Student: The target is a SpoVT-AbrB domain-containing protein from Vulcanisaeta.

Target sequence: MTFTEEIKVGRKGLPVNELPYTIKVYINNQVLVPANLVRSLGLDKVKYVSVIMEYNGYKIEVDNVKLLRTRHTASRQFTIPKEIREKYGIRPFDNVTIHMIIPRQAPPPLKN

Starting minibinder sequence: NEEEEEKEARFLIDLSELIEDLIELIIILIQFLQQGDGGSEEKKELIEEIIEQIFWSIEQILVSIEEFAEQ

Folding the sequences together gives this model.
């Protein structure tokens, strides 16, 4: 049993290069997009994405969130918007399943 | 011009959200440190995750500023 194990996905470098994947929401309401997946999906220069995720049986569209990065890793993170967290009851340490990550070229619209 | 103003407004909104999240994490950490529960292993692991995410958040802020300055 080696690299085909899909039951654990996280920050400790388990290889994740395919969708869907299940992951725990961090304390700051951010979700990891592992480096292998960033590379396989071609997200290196992508700054905004839309995400299709699943939580508690719901299919949730997260539109136009910023894909956050650091200098030290190729991985990315994004914040689950407060509106979505409140609507579906998503809390830190809950598991969410990420089904699709869609690059976006246009910046998010400004609300006025 | 309007395109540059819109980019700046988006940057400031995104940055403000990151800073607010960082401040919230610091407050949570302080609250955990003030509880005197005897240093359970579960609490220790939670504190370690909070500290790690604080570093992540600081780095995200720095990178966001650098990327804005480079465009």
């Amino acid at each position: 049993m080696t690299f085909t194990e899909e039951i654990k996905v996280g920050r400790k470098g388990l290889p994740v290069n395919e969708l869907p994947y299940t992951i725990k929401v961090y304390i700051n309401n951010q979700v990891l997009v592992p480096a292998n997946l960033v590379r396989s999906l071609g997200l290196d220069k992508v700054k905004y994405v839309s995400v299709i995720m699943e939580y508690n049986g719901y299919k949730i569209e997260v539109d136009n969130v910023k894909l956050l990065r650091t200098r030290h890793t190729a991985s990315r993170q994004f914040t689950i918007p407060k509106e979505i967290r409140e609507k579906y009851g998503i809390r830190p340490f809950d598991n969410v399943t990420i089904h699709m990550i869609i690059p976006r070229q246009a910046p998010p619209p400004l609300k006025n | 011009n309007e395109e540059e103003e819109e980019k700046e407004a988006r940057f400031l909104i995104d940055l403000s959200e990151l800073i607010e999240d960082l401040i919230e994490l610091i407050i949570i950490l302080i609250q955990f440190l003030q509880q005197g529960d005897g240093g359970s292993e579960e609490k220790k692991e939670l504190i370690e995750e909070i500290i790690e995410q604080i570093f992540w958040s600081i780095e995200q802020i720095l990178v966001s500023i650098e990327e804005f300055a480079e465009q």

Tutor: Every structure and outcome here comes from prediction rather than measurement.

Student: Does R10Q, in the binder's first helix, improve binding, or is it a liability?

Tutor: Neither; it's predicted to be neutral, so the starting design remains the incumbent, our best so far. R10 rests against target P107 and L110, whereas glutamine only grazes target Y48. Those arginine contacts seem dispensable.

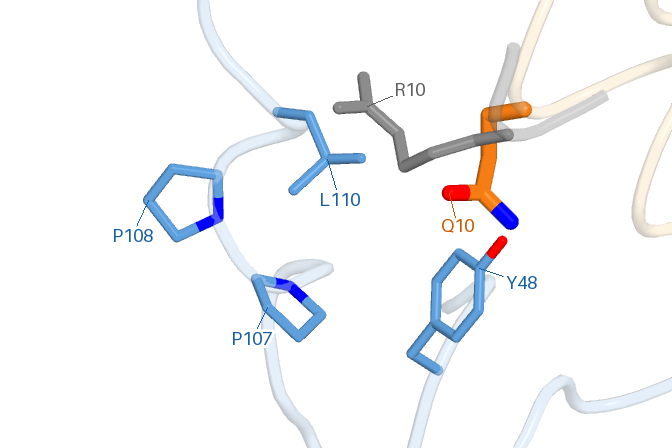
R10Q near target Y48, P107 and L110, with the old side chain gray, the new one orange and target residues blue. In every panel, a dashed line is a polar contact in that particular model; the description keeps to bonds found in a majority of the models.

Student: Where does E67Y, in the second helix, land relative to the incumbent?

Tutor: Below it, in the predictions. E67 forms salt bridges with target K47 and R69. The tyrosine variant can't be placed reliably, so whether lost charge or added bulk matters more is unclear.

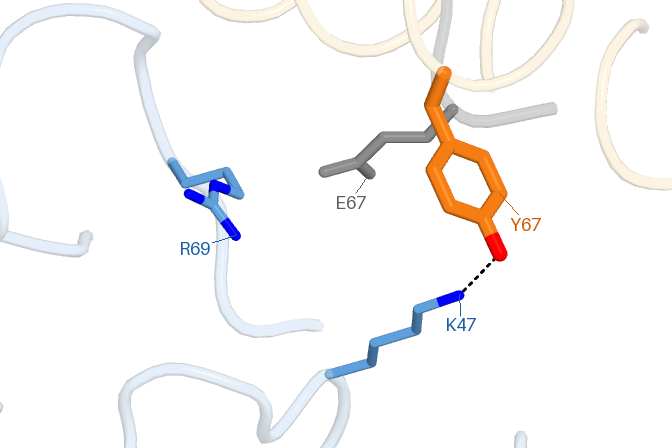
E67Y beside target K47 and R69.

Student: Is the E66F variant predicted to bind more strongly?

Tutor: No, it appears comparable and isn't kept. Glutamate's salt bridge with target R71 disappears, and phenylalanine finds no lasting partner, which suggests that this bridge contributes little.

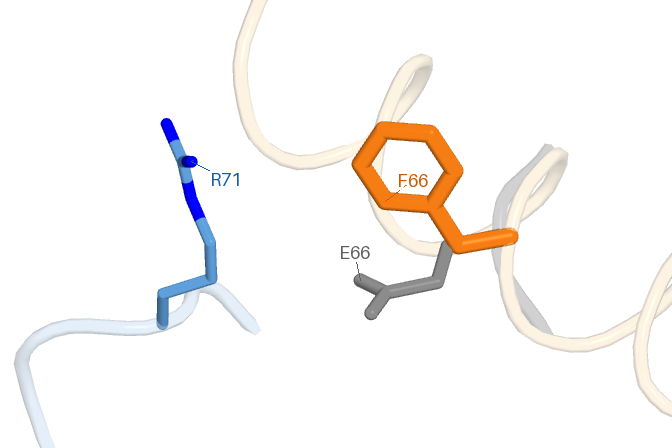
E66F beside target R71.

Student: Were the binder to carry E52W, how would it fare?

Tutor: Likely on par with the incumbent, which stays. E52, in the second helix, pairs with the positive charge of target R11, while tryptophan makes no consistent contact. Another salt bridge looks expendable.

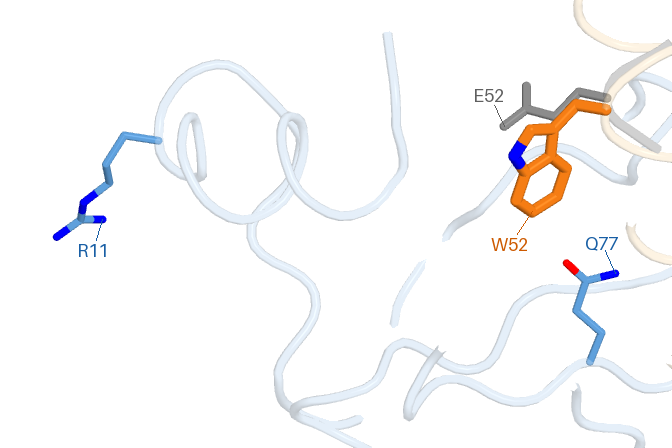
E52W with target R11 and Q77.

Student: What's the likely effect of E49N?

Tutor: Likely no real change, so it isn't adopted. E49, also in the second helix, hydrogen-bonds to the backbone of target I27. The shorter asparagine doesn't settle against the target, at no apparent cost.

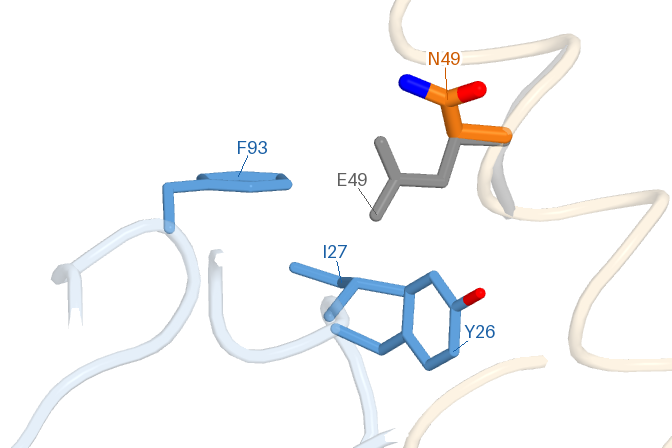
E49N near target Y26, I27 and F93.

Student: Does A9L/Q60Y/E67L help binding, or is it a liability?

Tutor: It's predicted to be a severe liability. In the incumbent, A9 brushes target L110, Q60 hydrogen-bonds to target Q30 and lies against target L68, and E67 bridges to target K47 and R69. The variant's placement is too uncertain to describe new contacts, and no single replacement can be blamed.

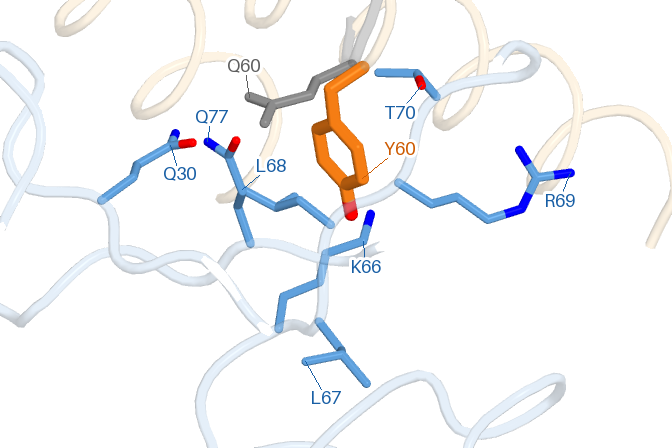
Q60Y, with the variant laid onto the earlier design's pose, near target Q30, L68 and Q77.

Student: Where does E49I land against the incumbent?

Tutor: Above it in the predictions, making it the new incumbent. The hydrogen bond to the target's I27 backbone gives way to packing against target T4 and I7. Since polar asparagine makes no difference here, the gain plausibly comes from a branched hydrocarbon covering nonpolar surface.

Elsewhere, binder R10 gains contact with target Y48 and a hydrogen bond to the target's N64 backbone. Binder W56 meets target Y26, while binder Q53 loses its packing against target N28.

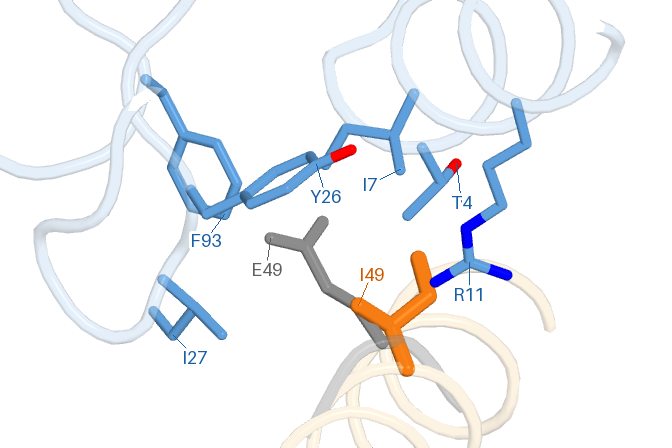
E49I among target T4, I7, I27 and F93.

Student: With I49 in place, is S64A predicted to bind more strongly?

Tutor: No, it appears to bind far more weakly. S64, in the second helix, only skims target K66, and alanine has no stable contact. Hydrogen bonds also vanish between binder R10 and the target's N64 backbone, and between binder Q60 and target Q77. The hydroxyl may support a polar network, though its own faint contact doesn't explain so large a drop.

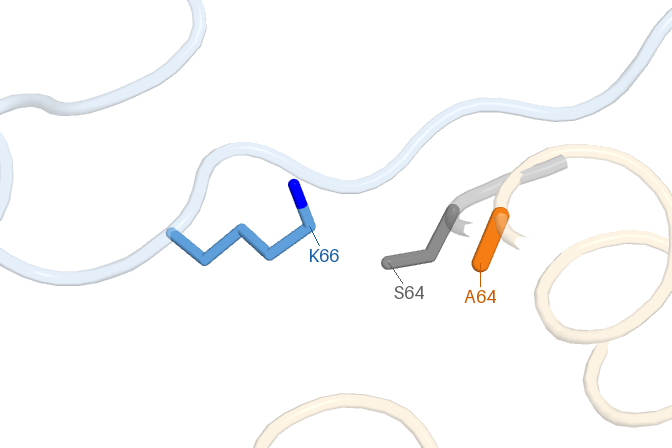
S64A beside target K66.

Student: How would the binder fare with E59T?

Tutor: Likely far worse than the incumbent. Both residues lie against target T70 from the second helix, so the contacts don't explain it. Glutamate's reach and charge may matter with target R71 nearby.

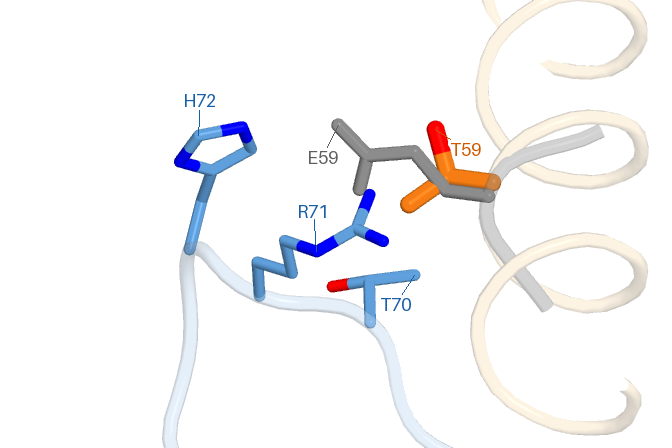
E59T near target T70, R71 and H72.

Student: What's the likely effect of Q53G?

Tutor: Likely a gain in binding, and G53 joins I49 in the incumbent. Glutamine sits against target Y26 and I27 and hydrogen-bonds to target N28. Glycine instead hydrogen-bonds to target Y26 through its backbone. Although glycine usually destabilizes helices, removing the side chain may let this one sit more comfortably against the target. The gain comes despite binder R10 losing its bond to target N64, and binder W56 its packing against target Y26.

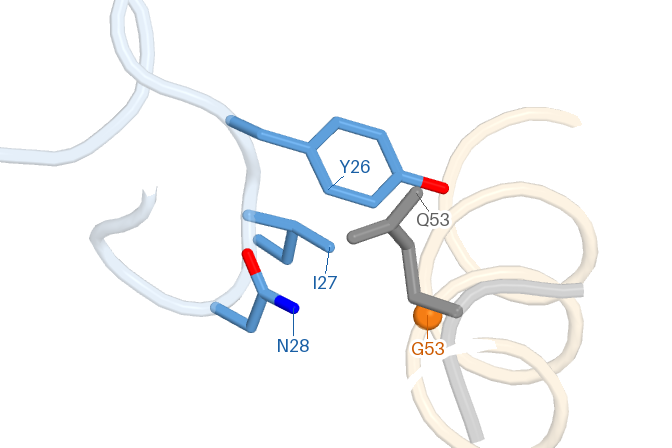
Q53G beside target Y26, I27 and N28.

Student: Does D14S improve binding or hinder it?

Tutor: It's predicted to hinder it. From the first helix, D14 hydrogen-bonds to target Y48 and nestles against both that ring and target K66. Serine keeps only a glancing contact with K66, probably because it is shorter and uncharged. New packing between binder E59 and target R71 doesn't make up the difference.

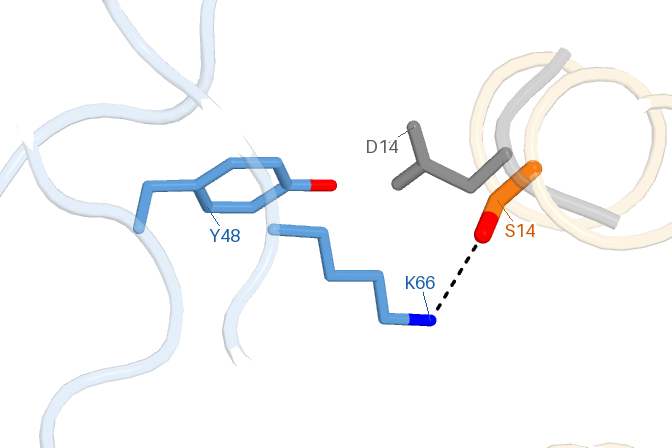
D14S with target Y48 and K66.

Student: Where does E52D/W56T/E67L land?

Tutor: Above the incumbent, by prediction, and all three replacements carry forward. Where E52 hardly reaches target K8 and Y26, D52 lies against the lysine and hydrogen-bonds to the tyrosine. W56 contacts target T70 and hydrogen-bonds to target Q77, whereas T56 just brushes the surface. L67 trades salt bridges with target K47 and R69 for packing against R69.

Binder E59 also gains contact with target R71, and binder S64 a hydrogen bond to target K66. Smaller side chains may let the helix seat better, but this trial isolates none of the replacements.

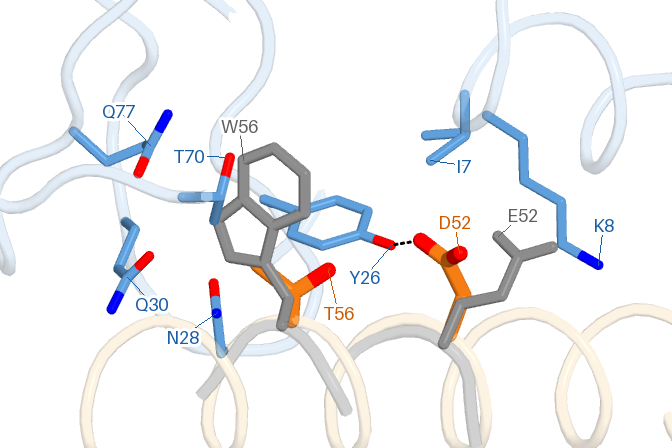
W56T and E52D near target K8, Y26, T70 and Q77.

Student: Is E6F/A9V/E59W predicted to bind more strongly?

Tutor: No, it appears to bind much more weakly. E6 and A9, in the first helix, graze target L110; F6 meets target P108 and P109, while V9 has no lasting partner. W59 still lies against target T70 and R71 but lacks glutamate's salt bridge to R71 and hydrogen bond to its backbone.

Binder V63 and E66 also lose contacts with that loop, and new salt bridges from binder E20 and D21 to target K82 and R85 don't compensate. Given E59T, position 59 is a reasonable suspect, though the other replacements may contribute.

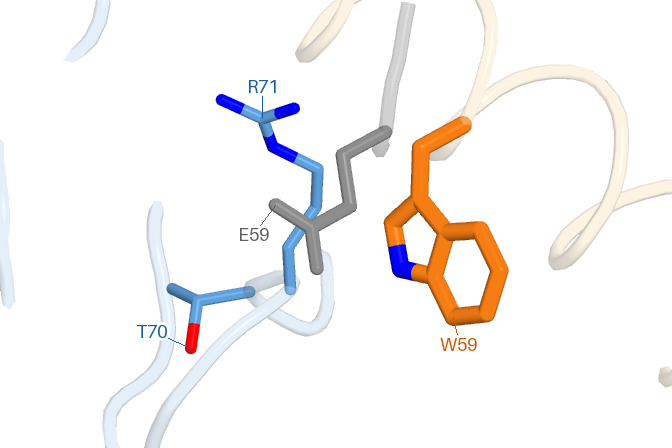
E59W beside target T70 and R71.

Student: Were the binder to carry E70A, how would it do?

Tutor: Likely on par with the incumbent, which stays. Neither residue engages the target steadily from this spot near the binder's end. Binder R10 gains contact with target P107, and binder E45 a hydrogen bond to target T4, without evident benefit.

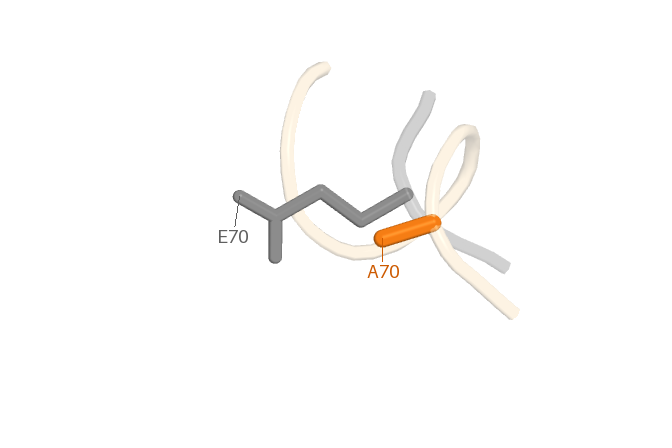
E70A, with no target residue close enough to be drawn.

Student: What effect is expected from D52E/G53Q/S57T?

Tutor: Likely a large loss in binding. E52 exchanges aspartate's contacts with target K8 and Y26 for a salt bridge with target R11. Q53 presses against target I27 and hydrogen-bonds to target N28, both of which glycine only skims, and T57 keeps serine's bond to N28. Binder I49 and I50 lose their packing against target I27. Added bulk may push the helix away, which fits the Q53G trial, but the three effects can't be separated.

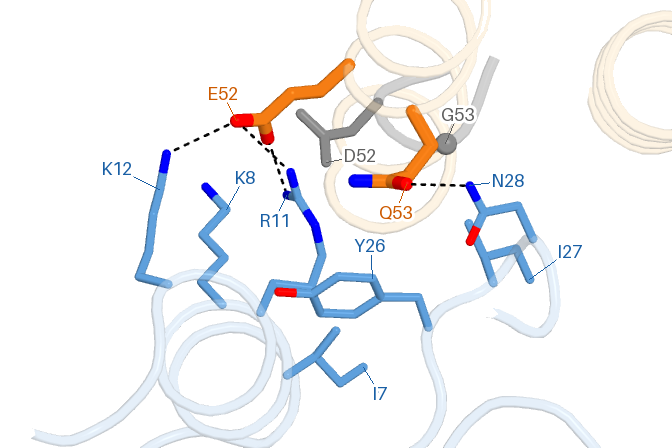
G53Q and D52E near target K8, R11, Y26, I27 and N28.

Student: Is Q60L/L62E/L67E an improvement or a liability?

Tutor: Neither; it's modelled as neutral, and the incumbent stands. L60 swaps glutamine's hydrogen bonds to target Q30 and Q77 for broader packing there and along target L68 to T70. E62 forms a salt bridge with target R71, which L62 scarcely reaches, and E67 regains its bridges to target K47 and R69. Among other shifts, binder I50 loses target I27 and binder S64 its bond to target K66. Gains and losses may cancel.

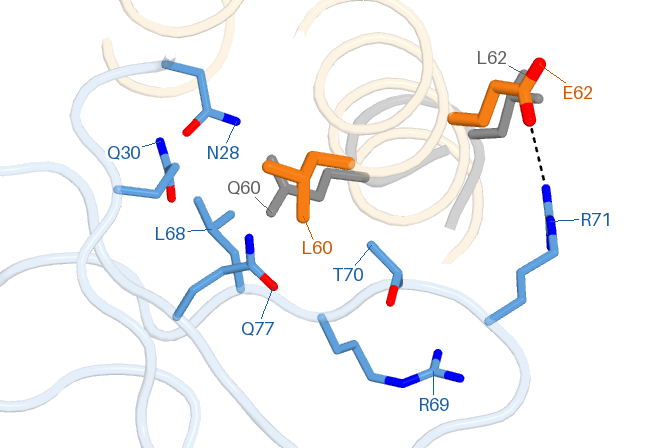
Q60L and L62E with target Q30, L68, R71 and Q77.

Student: Where does E59I land relative to the incumbent?

Tutor: Far below it, in the predictions. Isoleucine keeps contact with target T70 but loses glutamate's packing, salt bridge and backbone hydrogen bond with target R71. Binder R10, L46 and V63 also lose packing against target Y48, F93 and R69, respectively. With threonine also faring poorly, as does the variant containing tryptophan, this loop seems to favor a flexible, acidic partner.

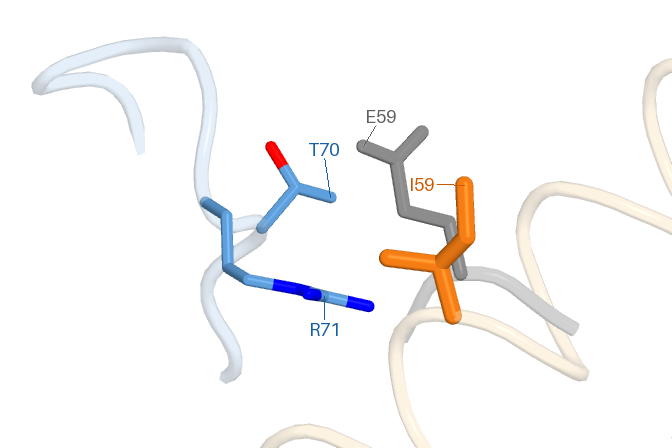
E59I beside target T70 and R71.

Student: Which design comes out best overall?

Tutor: The one carrying E49I/E52D/Q53G/W56T/E67L. It ranks far above the start, and its interface is predicted with confidence.

Final sequence: NEEEEEKEARFLIDLSELIEDLIELIIILIQFLQQGDGGSEEKKELIEIIIDGIFTSIEQILVSIELFAEQ

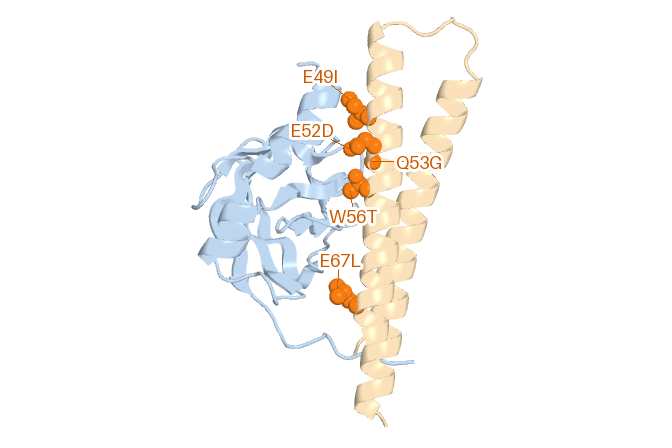
The final complex, with the target pale blue, the binder pale orange and side chains that differ from the start as orange spheres.

Student: What does this target want from a binder?

Tutor: The predictions favor an interface carried mainly by the binder's second helix. At one end they favor hydrophobic I49, which covers target F3, T4, I27 and F93, flanked by binder L46 and I50. In the middle they favor small residues near target Y26 and N28: glycine at 53, with D52 and T56 supported only as a set with L67. Farther along, they favor glutamate at 59 for target R71 and serine at 64 for target K66. On the first helix, they favor aspartate at 14 facing target Y48 and K66.

They argue against replacing binder D14, E59 or S64, putting tyrosine at 67, or enlarging 52, 53 and 57 together. Salt bridges deserve individual judgment: those from binder positions 52 and 66 appear dispensable, while every variant that gives up E59 is predicted to fare far worse.